An exposed β-strand poses a mixed chemical problem: its backbone offers hydrogen bonds only to a partner in the proper geometry, while the side chains around it can range from greasy to charged. The site on this target, gamma-butyrobetaine hydroxylase-like N-terminal domain-containing protein, presented that problem to a nanobody (VHH). All structures and changes in binding described here were computed, not measured.

Target sequence: MVMEAHVSLTAIERSDEDCILRFADGASFRIGYLSIRKRCQCAKCKPRQANEQRRMEFEEEIERYMLEKPSVEVVGRYAIRLVWPTGCSSGIHSFTHLREIAEELGTGL

Starting nanobody: EVQLVESGGGLVQPGGSLRLSCAASGFTISSYEMSWVRQAPGKGLEWIGRIDTDGRTLYNPSLESLVTISRDNSKNTLYLQMNSLRAEDTATYYCARHDEDIIVVYGPYGILVWGQGTTVTVSS

The predicted pose of the binder on its target:
Amino acid sequence: MVMEAHVSLTAIERSDEDCILRFADGASFRIGYLSIRKRCQCAKCKPRQANEQRRMEFEEEIERYMLEKPSVEVVGRYAIRLVWPTGCSSGIHSFTHLREIAEELGTGL
Amino acid sequence: EVQLVESGGGLVQPGGSLRLSCAASGFTISSYEMSWVRQAPGKGLEWIGRIDTDGRTLYNPSLESLVTISRDNSKNTLYLQMNSLRAEDTATYYCARHDEDIIVVYGPYGILVWGQGTTVTVSS
Repeated sequence: MVMEAHVSLTAIERSDEDCILRFADGASFRIGYLSIRKRCQCAKCKPRQANEQRRMEFEEEIERYMLEKPSVEVVGRYAIRLVWPTGCSSGIHSFTHLREIAEELGTGL
Repeated sequence: EVQLVESGGGLVQPGGSLRLSCAASGFTISSYEMSWVRQAPGKGLEWIGRIDTDGRTLYNPSLESLVTISRDNSKNTLYLQMNSLRAEDTATYYCARHDEDIIVVYGPYGILVWGQGTTVTVSS
């Protein structure tokens, strides 16, 4: 299956401000929690990313939040939910989405 | 000292059932995600499934209908129930404790503490 070969997340290793995302194809990325939070796809956060002005305001607001290690809930075989100690925890992050932001904003290991 | 000791292995006929136990010492089993992993002779490791701190389980899809992971917190013991056993289920079975900062979606990542294993042989 195409998704299994390139996209499936196998593990997340949490540190205080960032994490390592490990994927089934053997790729791994270090990425900051802030980078993931700015790309939240939940119903409240997605409209705030609709254009550059809204995104800038959204990102400035999020940068003022404390960066803390989230709890992680595995959702089916396709996503995780990050439960932040503060702020919005409604976002489900698909493995495809996580791979895209890891490649864009993370550091390959 | 942190230890995991598996037991309950042995010889079983095809179609049979078996429950394996994993006694933990040196830590509270409910405070960690725990997995079962097996290794058939001459093969690599195969992850069976895990139970998280809230008691929720996740299984290897190829084994999901055949296995059940549970724990008894009062005995600090993890269990693996296996049903409808087949010759290909012959393996050494290990319980394993995950690092608390590593959340496993699939496979035996982030396991630093392993038991010595218990051997199950399925033979007619």

Residues are numbered sequentially along each chain, not by an antibody scheme. In the starting model, the binder's CDR3 ran along a target strand, pairing its backbone at D101 with target R14, at I103 with I12, and at V105 and Y106 with T10. Salt bridges joined binder D101 to target R14 and K69, and binder framework residue E64 to target R77. Each variant made one change to the running best, initially this nanobody, and was compared with it.

## Variant 1: I102Y

Introducing I102Y in CDR3 was predicted to lower binding. The isoleucine had rested against target E13, but the tyrosine variant could not be placed reliably on the target, so no contacts were available to explain the loss.

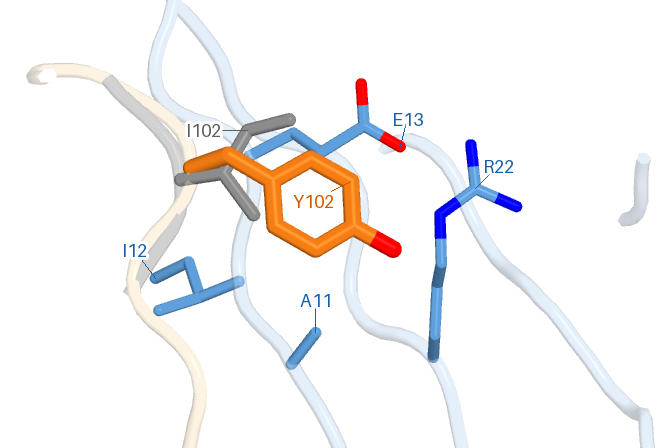
I102Y near target A11, I12, E13 and R22, with the old side chain in gray, the new one in orange and target residues in blue. Throughout, dashed lines are the polar contacts of just the one model drawn; the text counts only contacts that most of the models share.

## Variant 2: Y59W

In the Y59W variant, the binder's modelled hold was about the same. This CDR2 tyrosine had only grazed target R77. Tryptophan made a backbone hydrogen bond to it, and binder L58 gained contact with target V74, but these additions brought no clear benefit and the change was not kept.

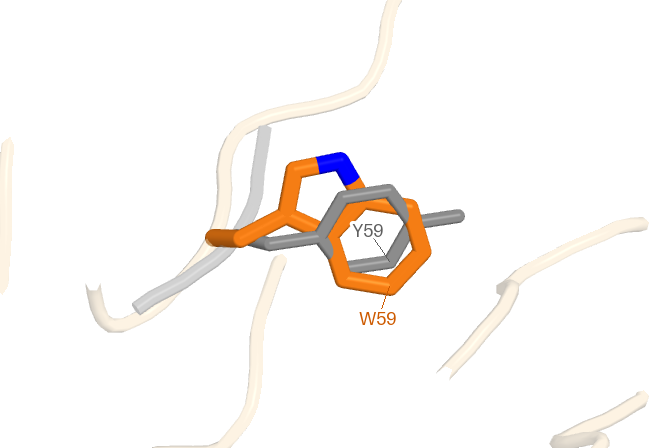
Y59W, with no target residue near enough to be drawn.

## Variant 3: V105N

V105N came out as a predicted loser for binding. The CDR3 valine had nestled among target L9, T10, V74 and F95, a largely hydrophobic patch. The variant gave no dependable model of the complex, though a polar amide would plausibly be costly to bury there.

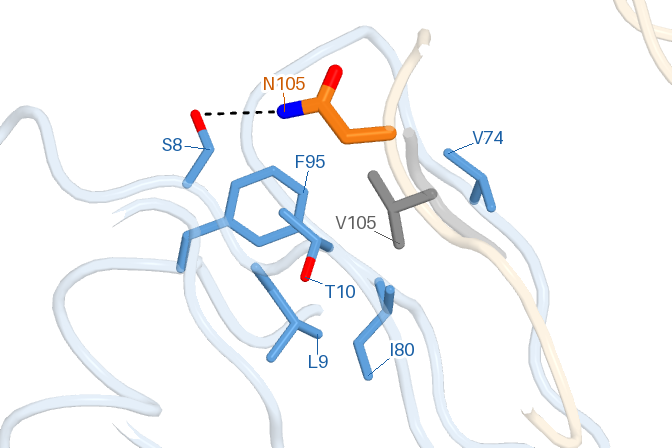
V105N among target L9, T10, V74, I80 and F95.

## Variant 4: L112A

Introducing L112A raised predicted binding, and this variant became the running best. Neither leucine nor alanine at this CDR3 position touched the target consistently, so the contacts did not explain the gain. An indirect effect on the loop's shape was one possibility.

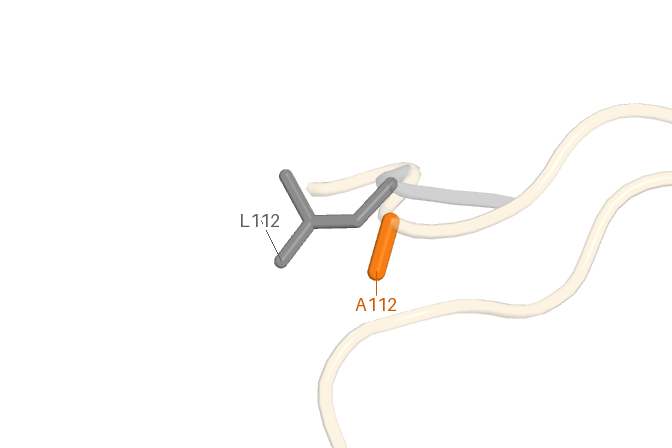
L112A, with no target residue within drawing range.

## Variant 5: Y106F

With Y106F, the computed hold was essentially unchanged, and tyrosine stayed. Both residues made the same backbone hydrogen bond from CDR3 to target T10. That bond did not involve the side chain, which may be why the hydroxyl was dispensable.

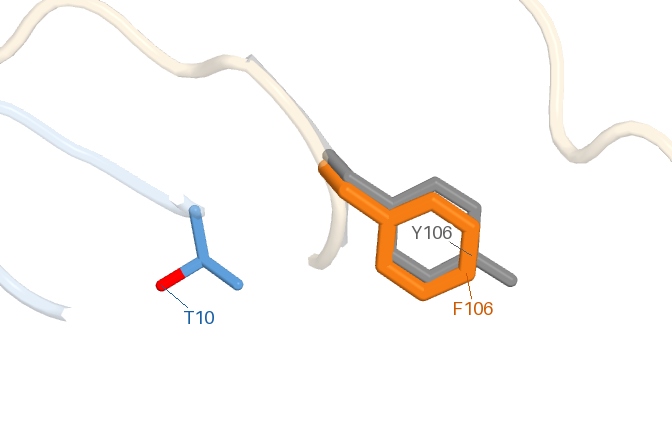
Y106F beside target T10.

## Variant 6: Y109D

Y109D counted as neutral for predicted binding and was not carried forward. The CDR3 tyrosine had lain against target A11 and R22, whereas aspartate hydrogen-bonded to target T10. Either the new bond offset the lost packing, or the ring had contributed little.

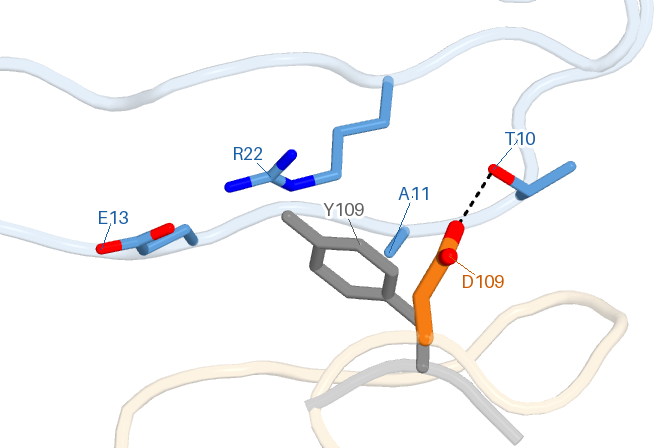
Y109D with target T10, A11, E13 and R22.

## Variant 7: D99K

Introducing D99K was predicted to raise binding greatly, and it joined L112A in the running best. The CDR3 aspartate had made no lasting target contact, while lysine formed a salt bridge with target E13. Reversing the charge near a carboxylate probably replaced repulsion with attraction, helped by lysine's longer reach.

Neighbouring contacts shifted too. Binder D101 settled against target R14, while binder E100 lost its backbone hydrogen bond to R14 and binder I103 lost its packing against target I12.

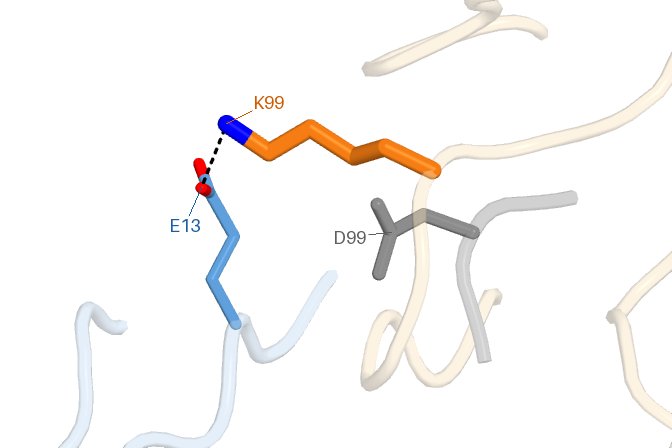
D99K beside target E13.

## Variant 8: I103K

In the I103K variant, the modelled hold was weaker. The CDR3 isoleucine had leaned on target R14 and V72. Lysine kept the backbone pairing with target I12, touched I12 and V72, and hydrogen-bonded to the V72 backbone, while binder Y109 lost its contacts with target E13. The new bond probably did not repay the cost of placing a charge beside hydrophobic side chains.

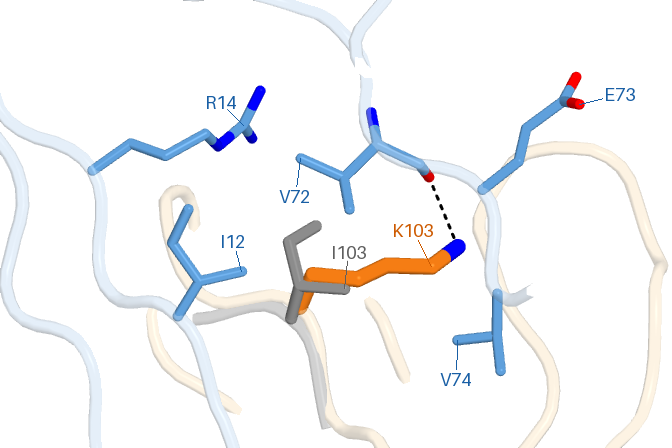
I103K among target I12, R14, V72, E73 and V74.

## Variant 9: L58Y

L58Y was a heavy loser for predicted binding. Leucine and tyrosine at this CDR2 position both met target V74, and binder I103 even regained its packing against target I12. The contacts left the large drop unexplained, although the longer, rigid ring may have fitted poorly.

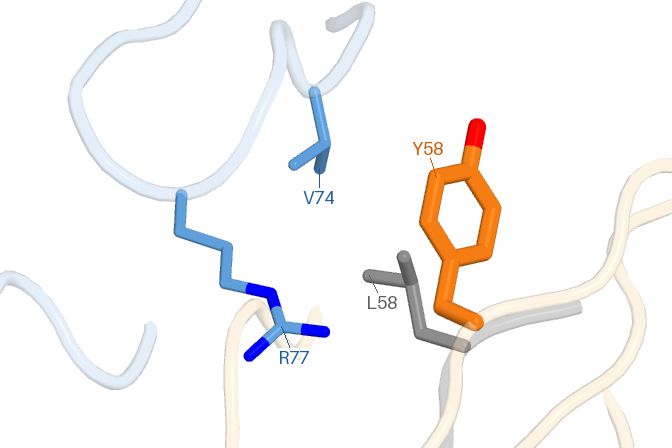
L58Y near target V74 and R77.

## Variant 10: Y109P

Introducing Y109P lowered predicted binding sharply. In the running best, the tyrosine lay against target A11, E13 and R22 and hydrogen-bonded to the latter two. With proline, no reliable arrangement of the complex emerged. Since aspartate had been tolerated earlier, proline's constraint on the backbone was a likelier cause than loss of the aromatic ring.

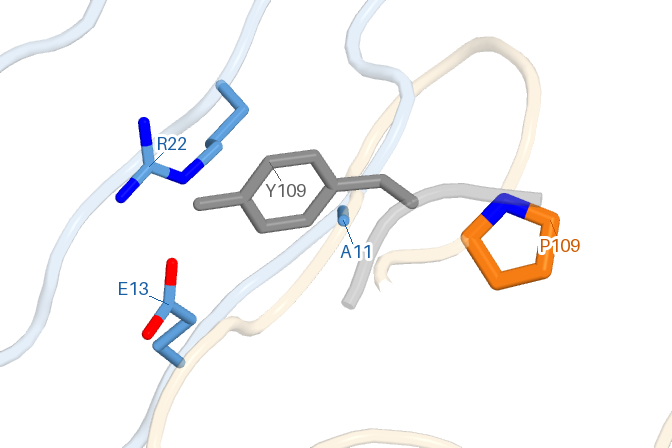
Y109P laid onto the earlier design's pose, with target A11, E13 and R22.

## Variant 11: D101L

With D101L, the binder's computed hold weakened. The CDR3 aspartate had sat against target R14 and K69 and formed salt bridges with both. Leucine preserved only the backbone bond to R14, and binder Y109 lost packing against target E13, though binder I103 gained it against I12. This basic part of the target appeared to favor a negative partner.

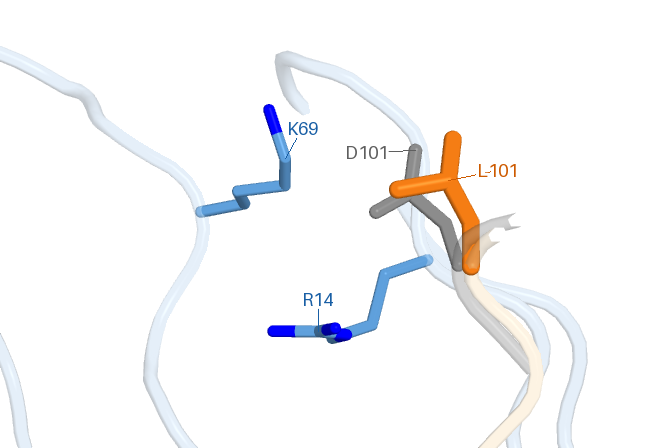
D101L with target R14 and K69.

## Variant 12: Y109W

Y109W was predicted to be neutral for binding, so tyrosine remained. Tryptophan covered target T10, A11 and R22, exchanging the hydrogen bonds to E13 and R22 for one to T10, while binder K99 gained packing against E13. Tolerance of both aspartate and tryptophan suggested that this position demanded little of its side chain.

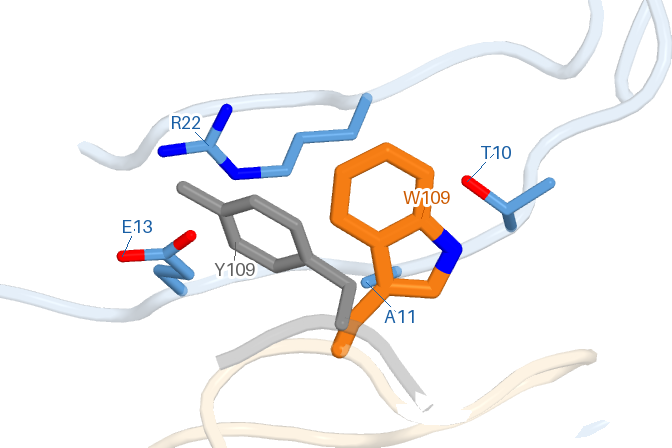
Y109W near target T10, A11, E13 and R22.

## Variant 13: V105S

Introducing V105S reduced modelled binding. Serine kept the backbone pairing with target T10 and added hydrogen bonds to the L9 and T10 backbone, but of valine's packing partners it retained only V74. Binder I103 gained packing against target I12. As with asparagine, a polar group seemed a poor substitute for filling the hydrophobic patch.

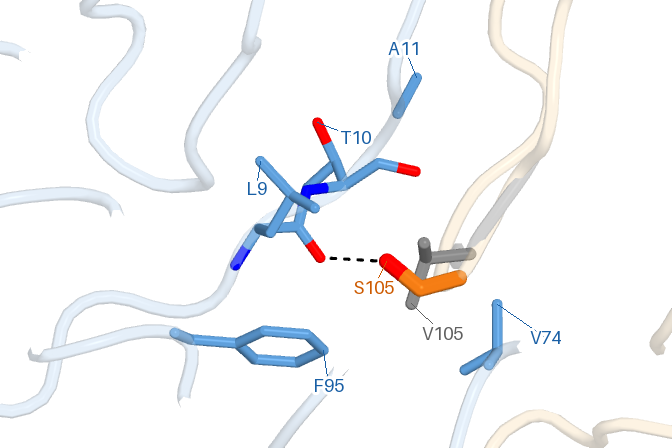
V105S among target L9, T10, A11, V74 and F95.

## Variant 14: V105Y

In the V105Y variant, the predicted hold was far weaker. No trustworthy placement showed what became of valine's contacts with target L9, T10, V74 and F95. Tyrosine was probably too bulky, and together with asparagine and serine it pointed to a need for something both compact and nonpolar.

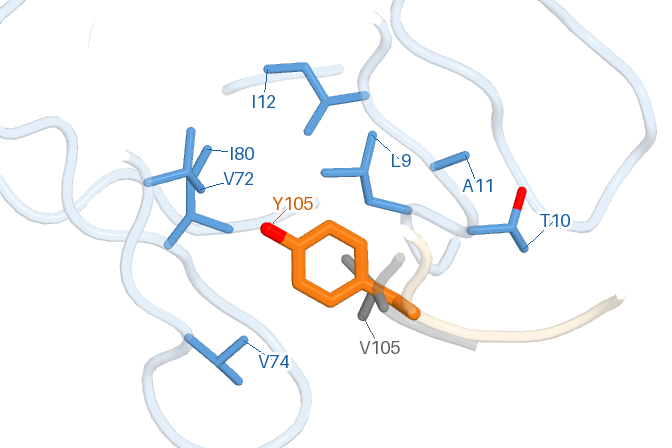
V105Y with target L9, T10, I12, V72, V74 and I80.

## Variant 15: V104S

V104S was a predicted loser by a wide margin. The CDR3 valine had only brushed target T10, and serine made similarly faint contact with T10 and V74. Elsewhere, binder L58 lost packing against target V74, D101 lost packing against R14, and Y109 lost its hydrogen bond to E13, although I103 gained packing against I12. Valine's β-branched side chain favors extended backbones, so it may have held the loop in shape.

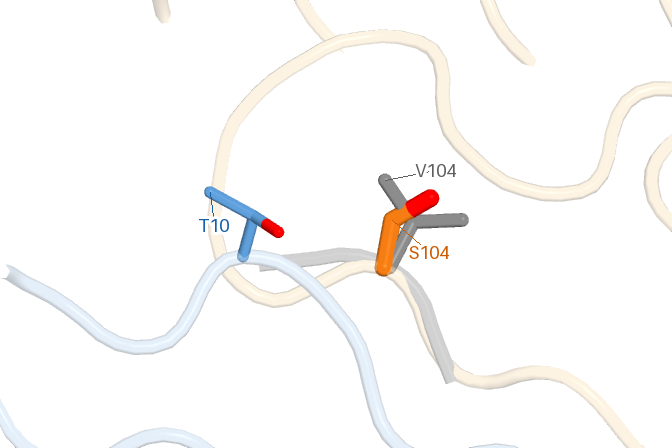
V104S beside target T10.

## Variant 16: I102F

Introducing I102F raised predicted binding, and the change entered the running best. Where isoleucine had touched target E13, phenylalanine spanned A11 and E13. Binder I103 gained packing against target I12, and binder Y109 shifted from A11 and E13 to T10.

The flat ring may have covered the strand more fully. Tyrosine's earlier loss could then have reflected its hydroxyl, but that change was tried before L112A and D99K were present, so the comparison was not clean.

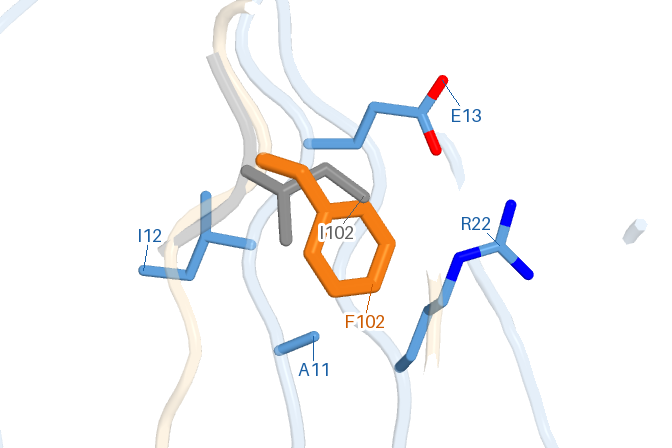
I102F near target A11, I12, E13 and R22.

## Variant 17: Y106P

With Y106P, the computed hold was much weaker. Proline still touched target T10, but the backbone hydrogen bond was gone, as was binder L58's contact with target V74. Proline lacks the amide hydrogen used in strand pairing, a likely reason that it was costly where phenylalanine had been tolerated.

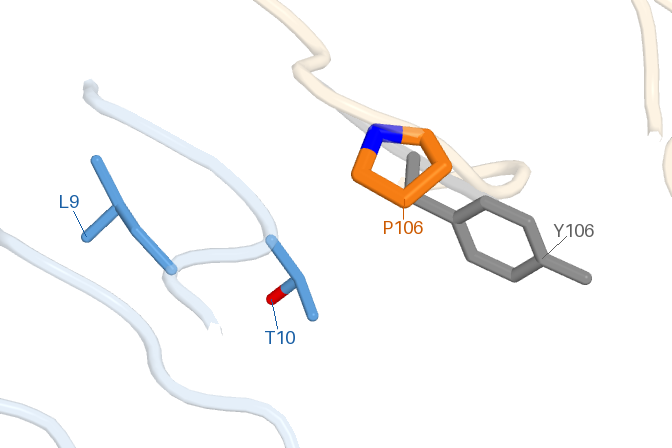
Y106P with target L9 and T10.

## What this target wants from a binder

The best design overall was D99K/I102F/L112A, which was predicted to bind far better than the start.

Final nanobody: EVQLVESGGGLVQPGGSLRLSCAASGFTISSYEMSWVRQAPGKGLEWIGRIDTDGRTLYNPSLESLVTISRDNSKNTLYLQMNSLRAEDTATYYCARHKEDFIVVYGPYGIAVWGQGTTVTVSS

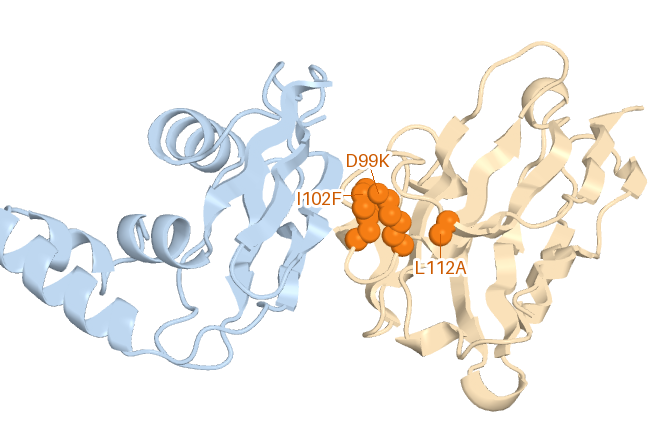
The whole final complex, with the target in pale blue, the binder in pale orange and the side chains changed by D99K/I102F/L112A as orange spheres.

In this confidently modelled interface, CDR3 paired with the target strand through the backbones of binder positions 101, 103, 105 and 106. Along that stretch, the predictions favored matched charges: a positive side chain at 99 for target E13 and a negative one at 101 for target R14 and K69. They also favored phenylalanine at 102 over target A11 and E13, an aliphatic residue at 103 against I12 and V72, and a compact hydrophobe at 105 for the patch of L9, V74 and F95. Valine at 104 and alanine at 112 were preferred despite little or no direct contact.

Outside CDR3, leucine at binder position 58 suited target V74. Binder R56 formed a salt bridge with target E73, and binder P61 and E64 met target R77, though no variant tested those three positions.

The predictions argued against proline at binder positions 106 and 109, lysine at 103, small polar residues at 104 and 105, tyrosine's bulk at 58 and 105, and removal of the charge at 101. They favored an intact strand pairing, complementary charges and well-fitted nonpolar side chains over simply adding hydrogen bonds.